# Minibinder designs against a GTP-dependent dephospho-CoA kinase

The target is a GTP-dependent dephospho-CoA kinase from Halobacteriales, possibly a single domain of it.

Target sequence: MPTVVARLPAAKRHHFTEPLGPLFTDTESLLEAAGEPIVAIGDVVTAHLGAAGCQPTLSVVDGRTERGPIPEWVQTDRPAAAIERPVENPAGTITAELVDAIEAGLDTSEPTRVVVEGEEDLAVLPAVLLAPTGATVVYGQPGEGMIAAAVDGPTRARCRDRLDLLDHEAEFWASIR

Starting binder sequence: RRERLERYRDELEELGEELARRSGFDYDDVLEELEEEFEKVDDDDDDDFIDYLRNYPPMFVEYLRRKRQ

Structure prediction before any mutation:
Amino acid sequence: MPTVVARLPAAKRHHFTEPLGPLFTDTESLLEAAGEPIVAIGDVVTAHLGAAGCQPTLSVVDGRTERGPIPEWVQTDRPAAAIERPVENPAGTITAELVDAIEAGLDTSEPTRVVVEGEEDLAVLPAVLLAPTGATVVYGQPGEGMIAAAVDGPTRARCRDRLDLLDHEAEFWASIR
Amino acid sequence: RRERLERYRDELEELGEELARRSGFDYDDVLEELEEEFEKVDDDDDDDFIDYLRNYPPMFVEYLRRKRQ
């Protein structure tokens, strides 16, 4: 059983729709603006970065291929990750296992792919809180495109505000926030 | 193959209208390119292709813009 350390109440979902950074529909323009390391959240984002020649330091993707094959104009070859870490992360939650896998992927020089059973969209929060200043967390904005969240003081502060909206285990997050 | 296009005709036409509106490109040209991409998709993945384009239409628009340059 995964260890849930945060949970998004349904009533608060609307607080999480505001982008944490600029929106891009052109991956090359995103990469020109992005600082390293680059963390990719989501299968579609990871595929578009790969098609543009970027292997993220860390990618967090769905372990099930329910979305099906990526269309041909998006690279069909996955960048080879040196490390794959399977984790469980039920919808609407952040698990300790997910957070630990993200931290491990940021602490290694080997490209890491965290493969999530469940949903990975809330991984943006621990990714921003754990990544070094200057990093970029890239995630999908459905209906729109890709968001590039620059990791800096203001962006971390916004992510701490979002964590405060979640039902979360304060002791777990105290060392991270 | 022709039955696949007929089965998804309403969805493809709806997507073609949205993509043409967002791109400013000619609807018939957009629909033709969309049908070409749909035909490349494995039959088992038809619904996933449609769902991808519903969720990320501006990224397909950008793909179309680059093809035309």
């Amino acid at each position: 059983m995964p260890t849930v350390v945060a949970r998004l109440p349904a009533a608060k979902r609307h607080h999480f729709t505001e982008p944490l950074g600029p929106l891009f529909t052109d991956t090359e323009s995103l990469l020109e603006a992005a600082g390293e390391p680059i963390v990719a959240i989501g299968d579609v984002v990871t595929a578009h970065l790969g098609a543009a020649g970027c292997q993220p330091t860390l990618s967090v993707v769905d372990g099930r291929t329910e979305r099906g094959p990526i269309p041909e104009w998006v690279q069909t070859d996955r960048p080879a990750a040196a490390i794959e870490r399977p984790v469980e992360n039920p919808a609407g939650t952040i698990t300790a296992e997910l957070v630990d896998a993200i931290e491990a992927g940021l602490d290694t020089s080997e490209p890491t792919r965290v493969v999530v059973e469940g949903e990975e969209d809330l991984a943006v929060l621990p990714a921003v809180l754990l990544a070094p200043t200057g990093a970029t967390v890239v995630y999908g904005q459905p209906g729109e495109g890709m968001i590039a969240a620059a990791v800096d003081g203001p962006t971390r502060a916004r992510c701490r505000d979002r964590l405060d909206l979640l039902d979360h285990e304060a002791e777990f997050w105290a060392s991270i926030r | 193959r022709r039955e696949r296009l007929e089965r998804y005709r309403d969805e493809l036409e709806e997507l073609g209208e949205e993509l043409a509106r967002r791109s400013g490109f000619d609807y018939d040209d957009v629909l033709e390119e969309l049908e070409e991409e749909f035909e490349k998709v494995d039959d088992d993945d038809d619904d996933d292709f449609i769902d991808y384009l519903r969720n990320y239409p501006p990224m397909f628009v950008e793909y179309l813009r680059r093809k035309r340059q």

All structures and effects described here come from comparing computed models, and none is measured.

## E37→Q / N55→D

The predicted effect of E37→Q / N55→D is to reduce binding relative to the parent, the best design so far, which here is the starting binder. In the parent, E37 on helix 2 rests against target W73, and N55 on helix 3 forms a backbone-to-backbone hydrogen bond with target G143. The mutations remove one negative charge and add another, and the design can no longer be placed reliably on the target. Either could be responsible, and neither is kept.

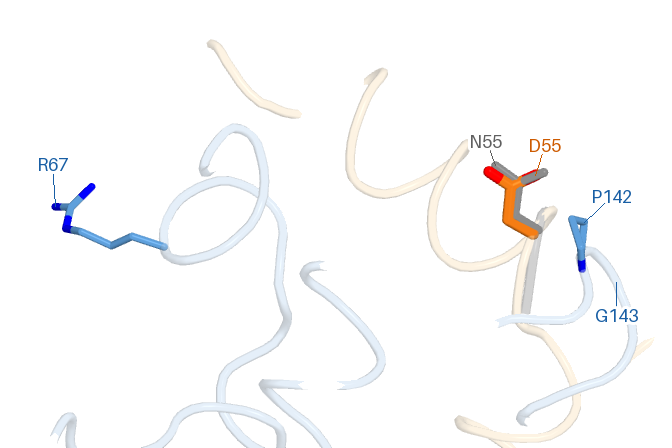
N55→D near target R67, P142 and G143, with the old side chain in gray, the new one in orange and target residues in blue. The close-ups each come from a single predicted structure, whose polar contacts are dashed; the description keeps to bonds found in a majority of the models.

## F60→Y

F60→Y leaves the binder's predicted grip about as it was. Binder F60 on helix 4 lies against target W73, and tyrosine does the same. The shared aromatic ring seems to supply the contact, with no evident gain from the hydroxyl. The parent keeps F60.

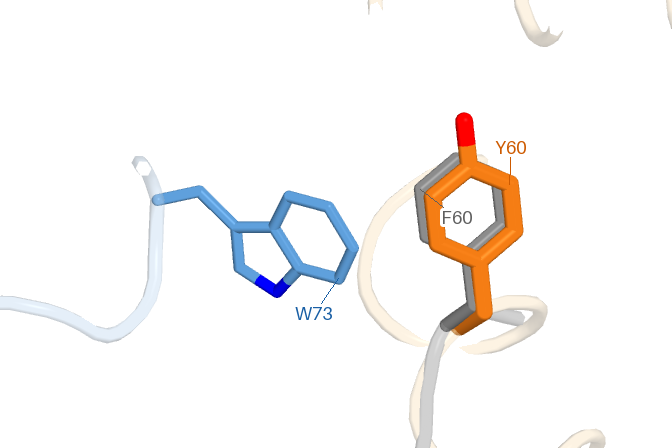
F60→Y beside target W73.

## Y63→F

Under Y63→F, predicted affinity goes down. Binder Y63, also on helix 4, leans on target W73, whereas the phenylalanine design has no dependable bound position. Only a hydroxyl is removed, and it has no apparent hydrogen bond to the target, so the contacts do not explain the loss. The mutation is dropped.

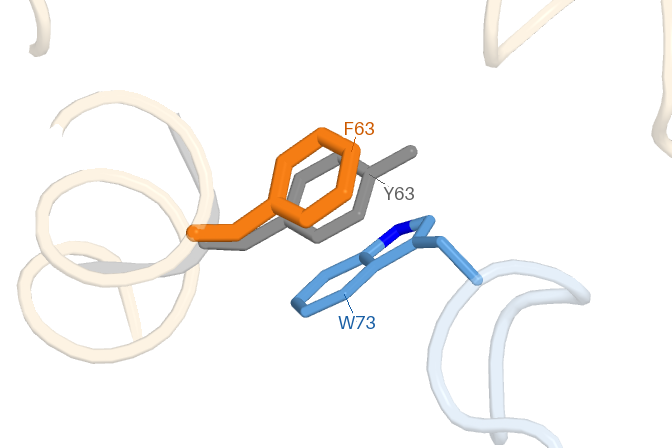
Y63→F beside target W73.

## Y63→I

What Y63→I does to modelled binding is weaken it. The ring that meets target W73 gives way to a shorter side chain that branches close to the backbone, and the arrangement of the complex becomes uncertain. A hydrophobic residue alone is apparently not enough here. The parent is unchanged.

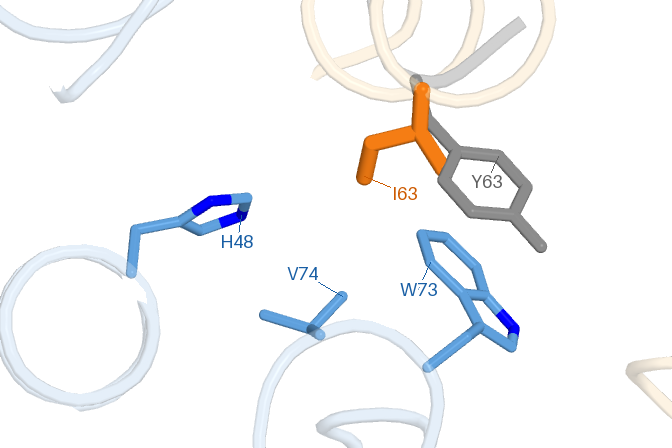
Y63→I with target H48, W73 and V74.

## M59→R / E62→M

With M59→R / E62→M, the binder's hold is expected to loosen. On helix 4 of the parent, M59 nestles against target H48, G145 and M146, while E62 touches target D26 despite their shared negative charge. The new design finds no convincing placement. Putting a charge in methionine's snug site may cost more than relieving the repulsion gains, but the effects cannot be separated. Both mutations are discarded.

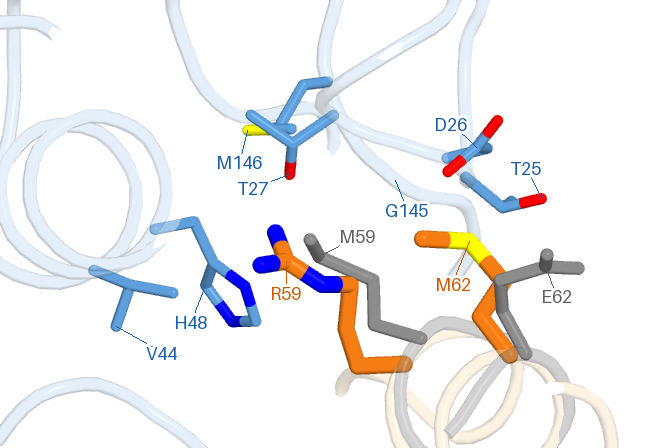
M59→R / E62→M laid onto the parent's pose, with target residues including D26, H48, G145 and M146.

## L53→N / M59→N

Computed affinity falls under L53→N / M59→N. Binder L53 on helix 3 has no persistent contact with the target, though it may support the binder's own fold. At binder position 59, a short polar amide replaces the methionine that reaches target H48, G145 and M146. The binding mode becomes unclear, which could reflect damage to the fold, the interface or both. The parent stays.

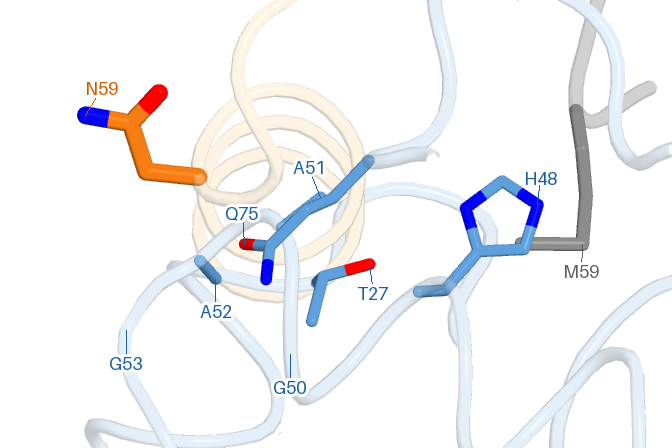
M59→N laid onto the parent's pose, with target residues including T27, H48 and Q75.

## K40→R

K40→R does essentially nothing to predicted binding. Binder K40 on helix 2 sits against target E72, and arginine only grazes it. The positive charge is preserved, and the closeness of this contact seems to matter little. K40 is retained.

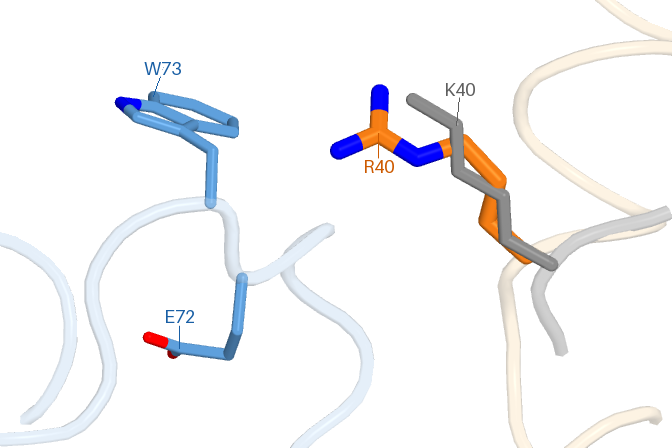
K40→R near target E72 and W73.

## R66→K

R66→K tightens the binder's modelled grip. Binder R66 on helix 4 hardly reaches target D26 and E28, whereas lysine forms salt bridges with both. Since the charge is the same, the gain probably comes from how well lysine positions it at this acidic patch. Binder M59 loses contact with target M146 in this model, but the design comes out ahead and becomes the parent.

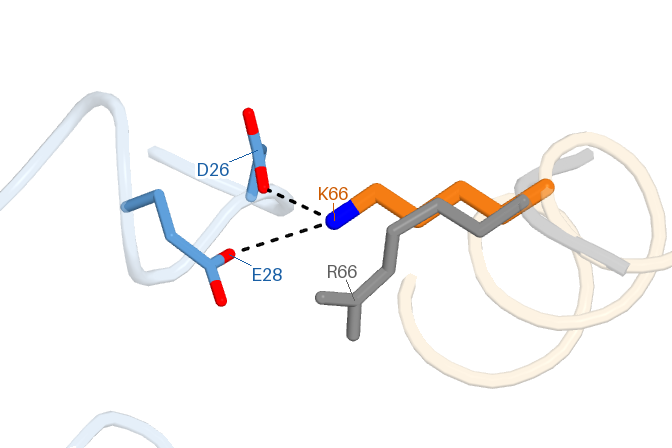
R66→K with target D26 and E28.

## Y63→L

Under Y63→L, predicted affinity rises sharply. Where tyrosine rests on target W73, leucine settles among target H48, P71 and V74. The surrounding interface shifts too. Binder E33 now meets target W73, and binder E37 touches target P71 and hydrogen-bonds to the backbone of target E72. Meanwhile, binder D48 leaves target P69, and binder F49 and Y52 leave target P71.

Leucine's shape seems to suit this largely nonpolar hollow. It is smaller than the aromatic residues and branches farther from the backbone than isoleucine, although phenylalanine and isoleucine were tested before R66→K. This design becomes the parent, carrying L63 and K66.

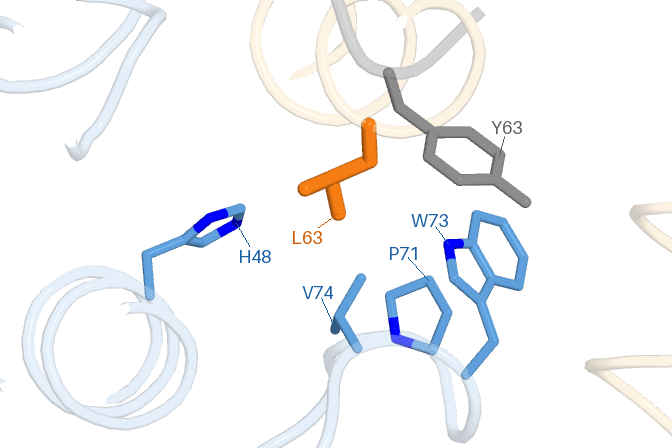
Y63→L with target H48, P71, W73 and V74.

## E33→V / E62→R

The computed effect of E33→V / E62→R is a large drop in binding. In the parent, E33 on helix 2 lies along target W73, and E62 contacts target T25 and D26. Arginine looks like a natural partner for that aspartate, yet the design has no trustworthy position on the target. It may compete with binder K66, or the short valine may serve target W73 poorly. Neither mutation is carried forward.

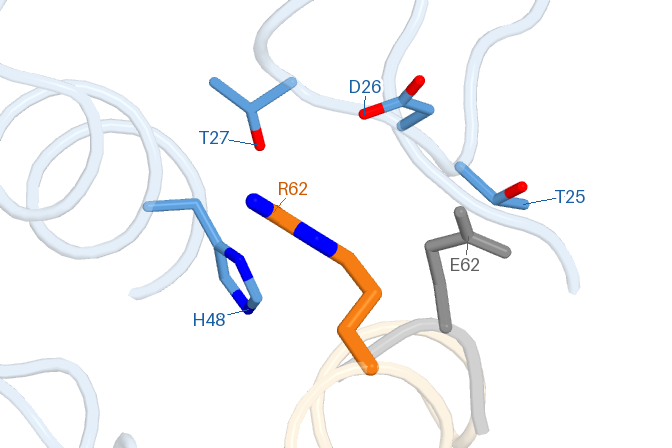
E62→R laid onto the parent's pose, with target T25, D26, T27 and H48.

## Y56→W

Y56→W greatly loosens the predicted hold. Binder Y56, in the loop between helices 3 and 4, fits against target V44, G140, P142 and G145. Tryptophan keeps the valine and glycine contacts but loses target P142, while binder L63 picks up target W73. The larger ring may sit badly against this close-lying backbone, though such modest contact changes do not fully explain so large a loss. Y56 stays.

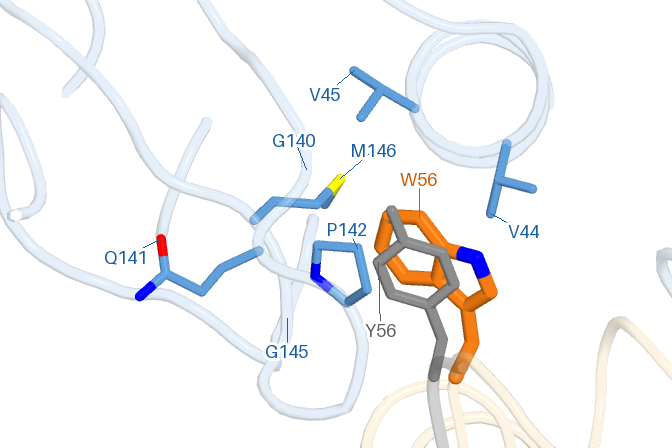
Y56→W with target residues including V44, G140, P142 and G145.

## N55→Y / M59→D

Modelled affinity drops steeply under N55→Y / M59→D. The parent's N55 makes the backbone hydrogen bond to target G143, and its M59 again touches target H48, G145 and M146. The new design does not settle into a credible complex. A short, charged aspartate is a plausible misfit in methionine's site, but the bulky tyrosine could also disturb the backbone pairing. The parent stands.

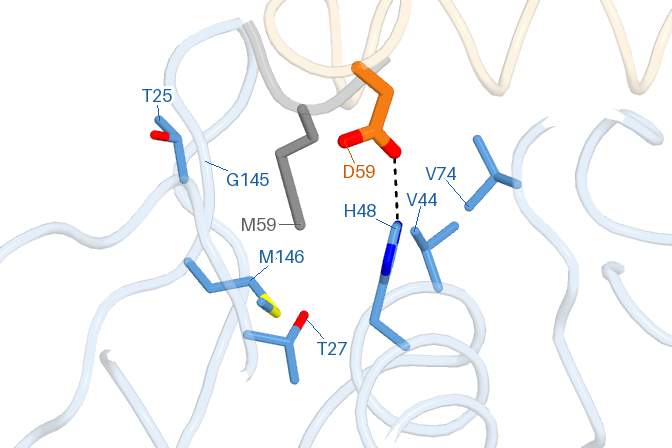
M59→D with target residues including H48, G145 and M146.

## E37→D / D45→Q

What E37→D / D45→Q does to predicted binding is improve it. Binder E37 contacts target P71 and W73 and hydrogen-bonds to the backbone of target E72. The shorter aspartate keeps P71 and hydrogen-bonds to W73 instead. Binder D45, in a loop, has no lasting target contact in the parent, and glutamine only brushes target T65 and G68.

Contacts around target W73 reorganize. Binder E33 trades a surface contact for a hydrogen bond, binder L63 moves against the ring, and binder F60 and L64 leave it. The new hydrogen bonds may explain the gain, but removing a charge from the binder's very acidic loop could also help. Both mutations pass into the new parent.

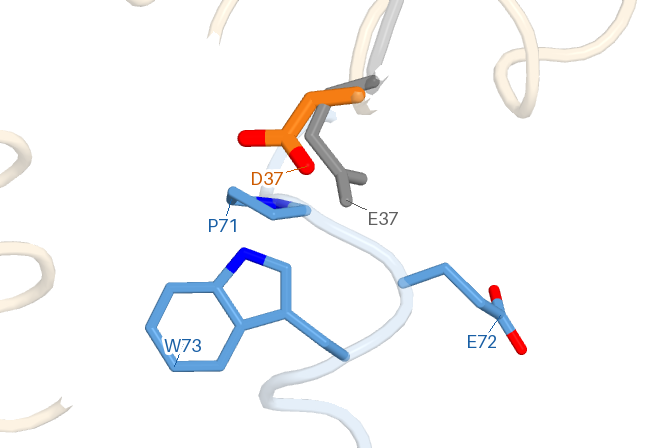
E37→D with target P71, E72 and W73.

## N55→D / M59→F

With N55→D / M59→F, the expected grip is much weaker. Binder N55 still pairs with the backbone of target G143 in the parent, and M59 is surrounded by target T25, H48, G145 and M146. The model cannot place the new design with confidence. A rigid ring may not fit where flexible methionine does, but N55→D also appears in an earlier weaker design, so the cause is open. Both are dropped.

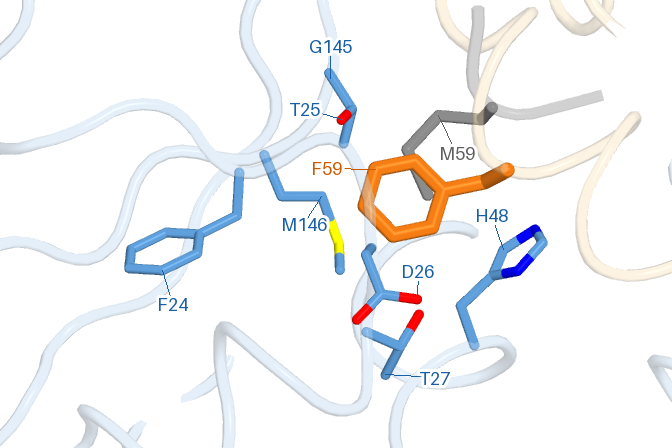
M59→F with target residues including T25, H48, G145 and M146.

## E62→H

Under E62→H, computed affinity declines. Histidine keeps glutamate's contacts with target T25 and D26 and replaces the like-charge pairing with a hydrogen bond to D26. However, binder K66 loses its salt bridge to that aspartate, and binder L63 loses target P71. The local gain seems to come at the expense of more useful neighboring contacts. E62 stays.

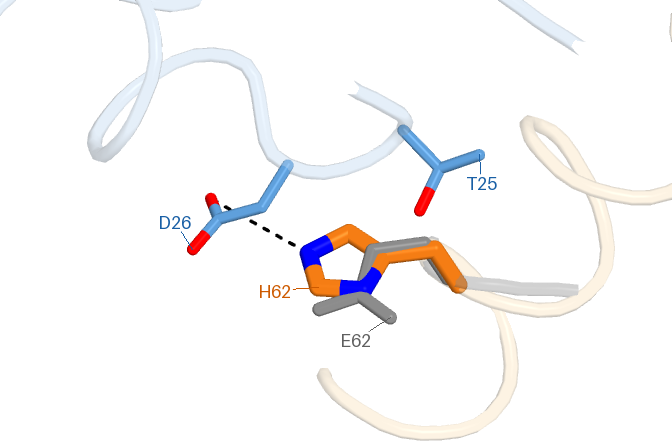
E62→H with target T25 and D26.

## Y56→W / M59→F

The predicted effect of Y56→W / M59→F is to reduce binding severely. Both mutations enlarge binder side chains that meet target G145, with Y56 also touching target V44, G140 and P142, and M59 touching target T25, H48 and M146. No reliable complex emerges. Y56→W alone is strongly unfavorable on an earlier parent and could be enough to explain this, leaving phenylalanine's share unknown. Neither is kept.

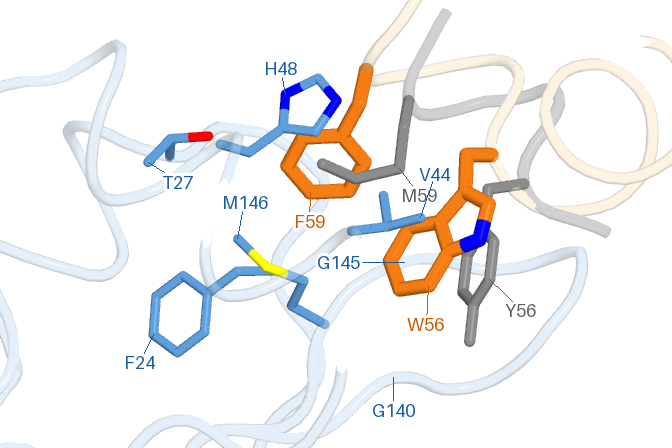
Y56→W / M59→F with target residues including V44, H48, G140, G145 and M146.

## The resulting design

The best design carries E37→D / D45→Q / Y63→L / R66→K. It is predicted to bind far better than the starting binder, and its interface is modelled with confidence.

Final binder sequence: RRERLERYRDELEELGEELARRSGFDYDDVLEELEEDFEKVDDDQDDDFIDYLRNYPPMFVELLRKKRQ

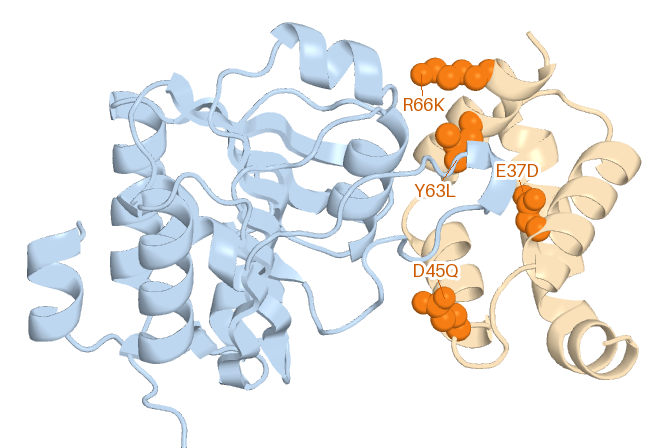
The whole final complex, with the target in pale blue, the binder in pale orange and the side chains that differ from the start as orange spheres.

## What the predictions favor

Binder helix 4 carries much of the interface. The predictions favor leucine at position 63, against target H48, P71, W73 and V74, and lysine at 66, paired with target D26. Binder Y56 and M59 cover the target surface around G145, supported by Y52 hydrogen-bonding to target H48 and the backbone of N55 pairing with target G143. On helix 2, the favored design has E33 and D37 hydrogen-bonding to target W73, though D37 is only tested together with Q45. Binder positions 40 and 60 tolerate conservative swaps in the starting design.

The models argue against tryptophan at binder position 56 and against phenylalanine or isoleucine at 63. Binder N55 and M59 are safest left alone, since every design that changes them fares worse, although always with a second mutation present. The same caution applies to binder E62: despite its like charge with target D26, no replacement tested yields a better predicted binder, and any change there should preserve the salt bridge from binder K66.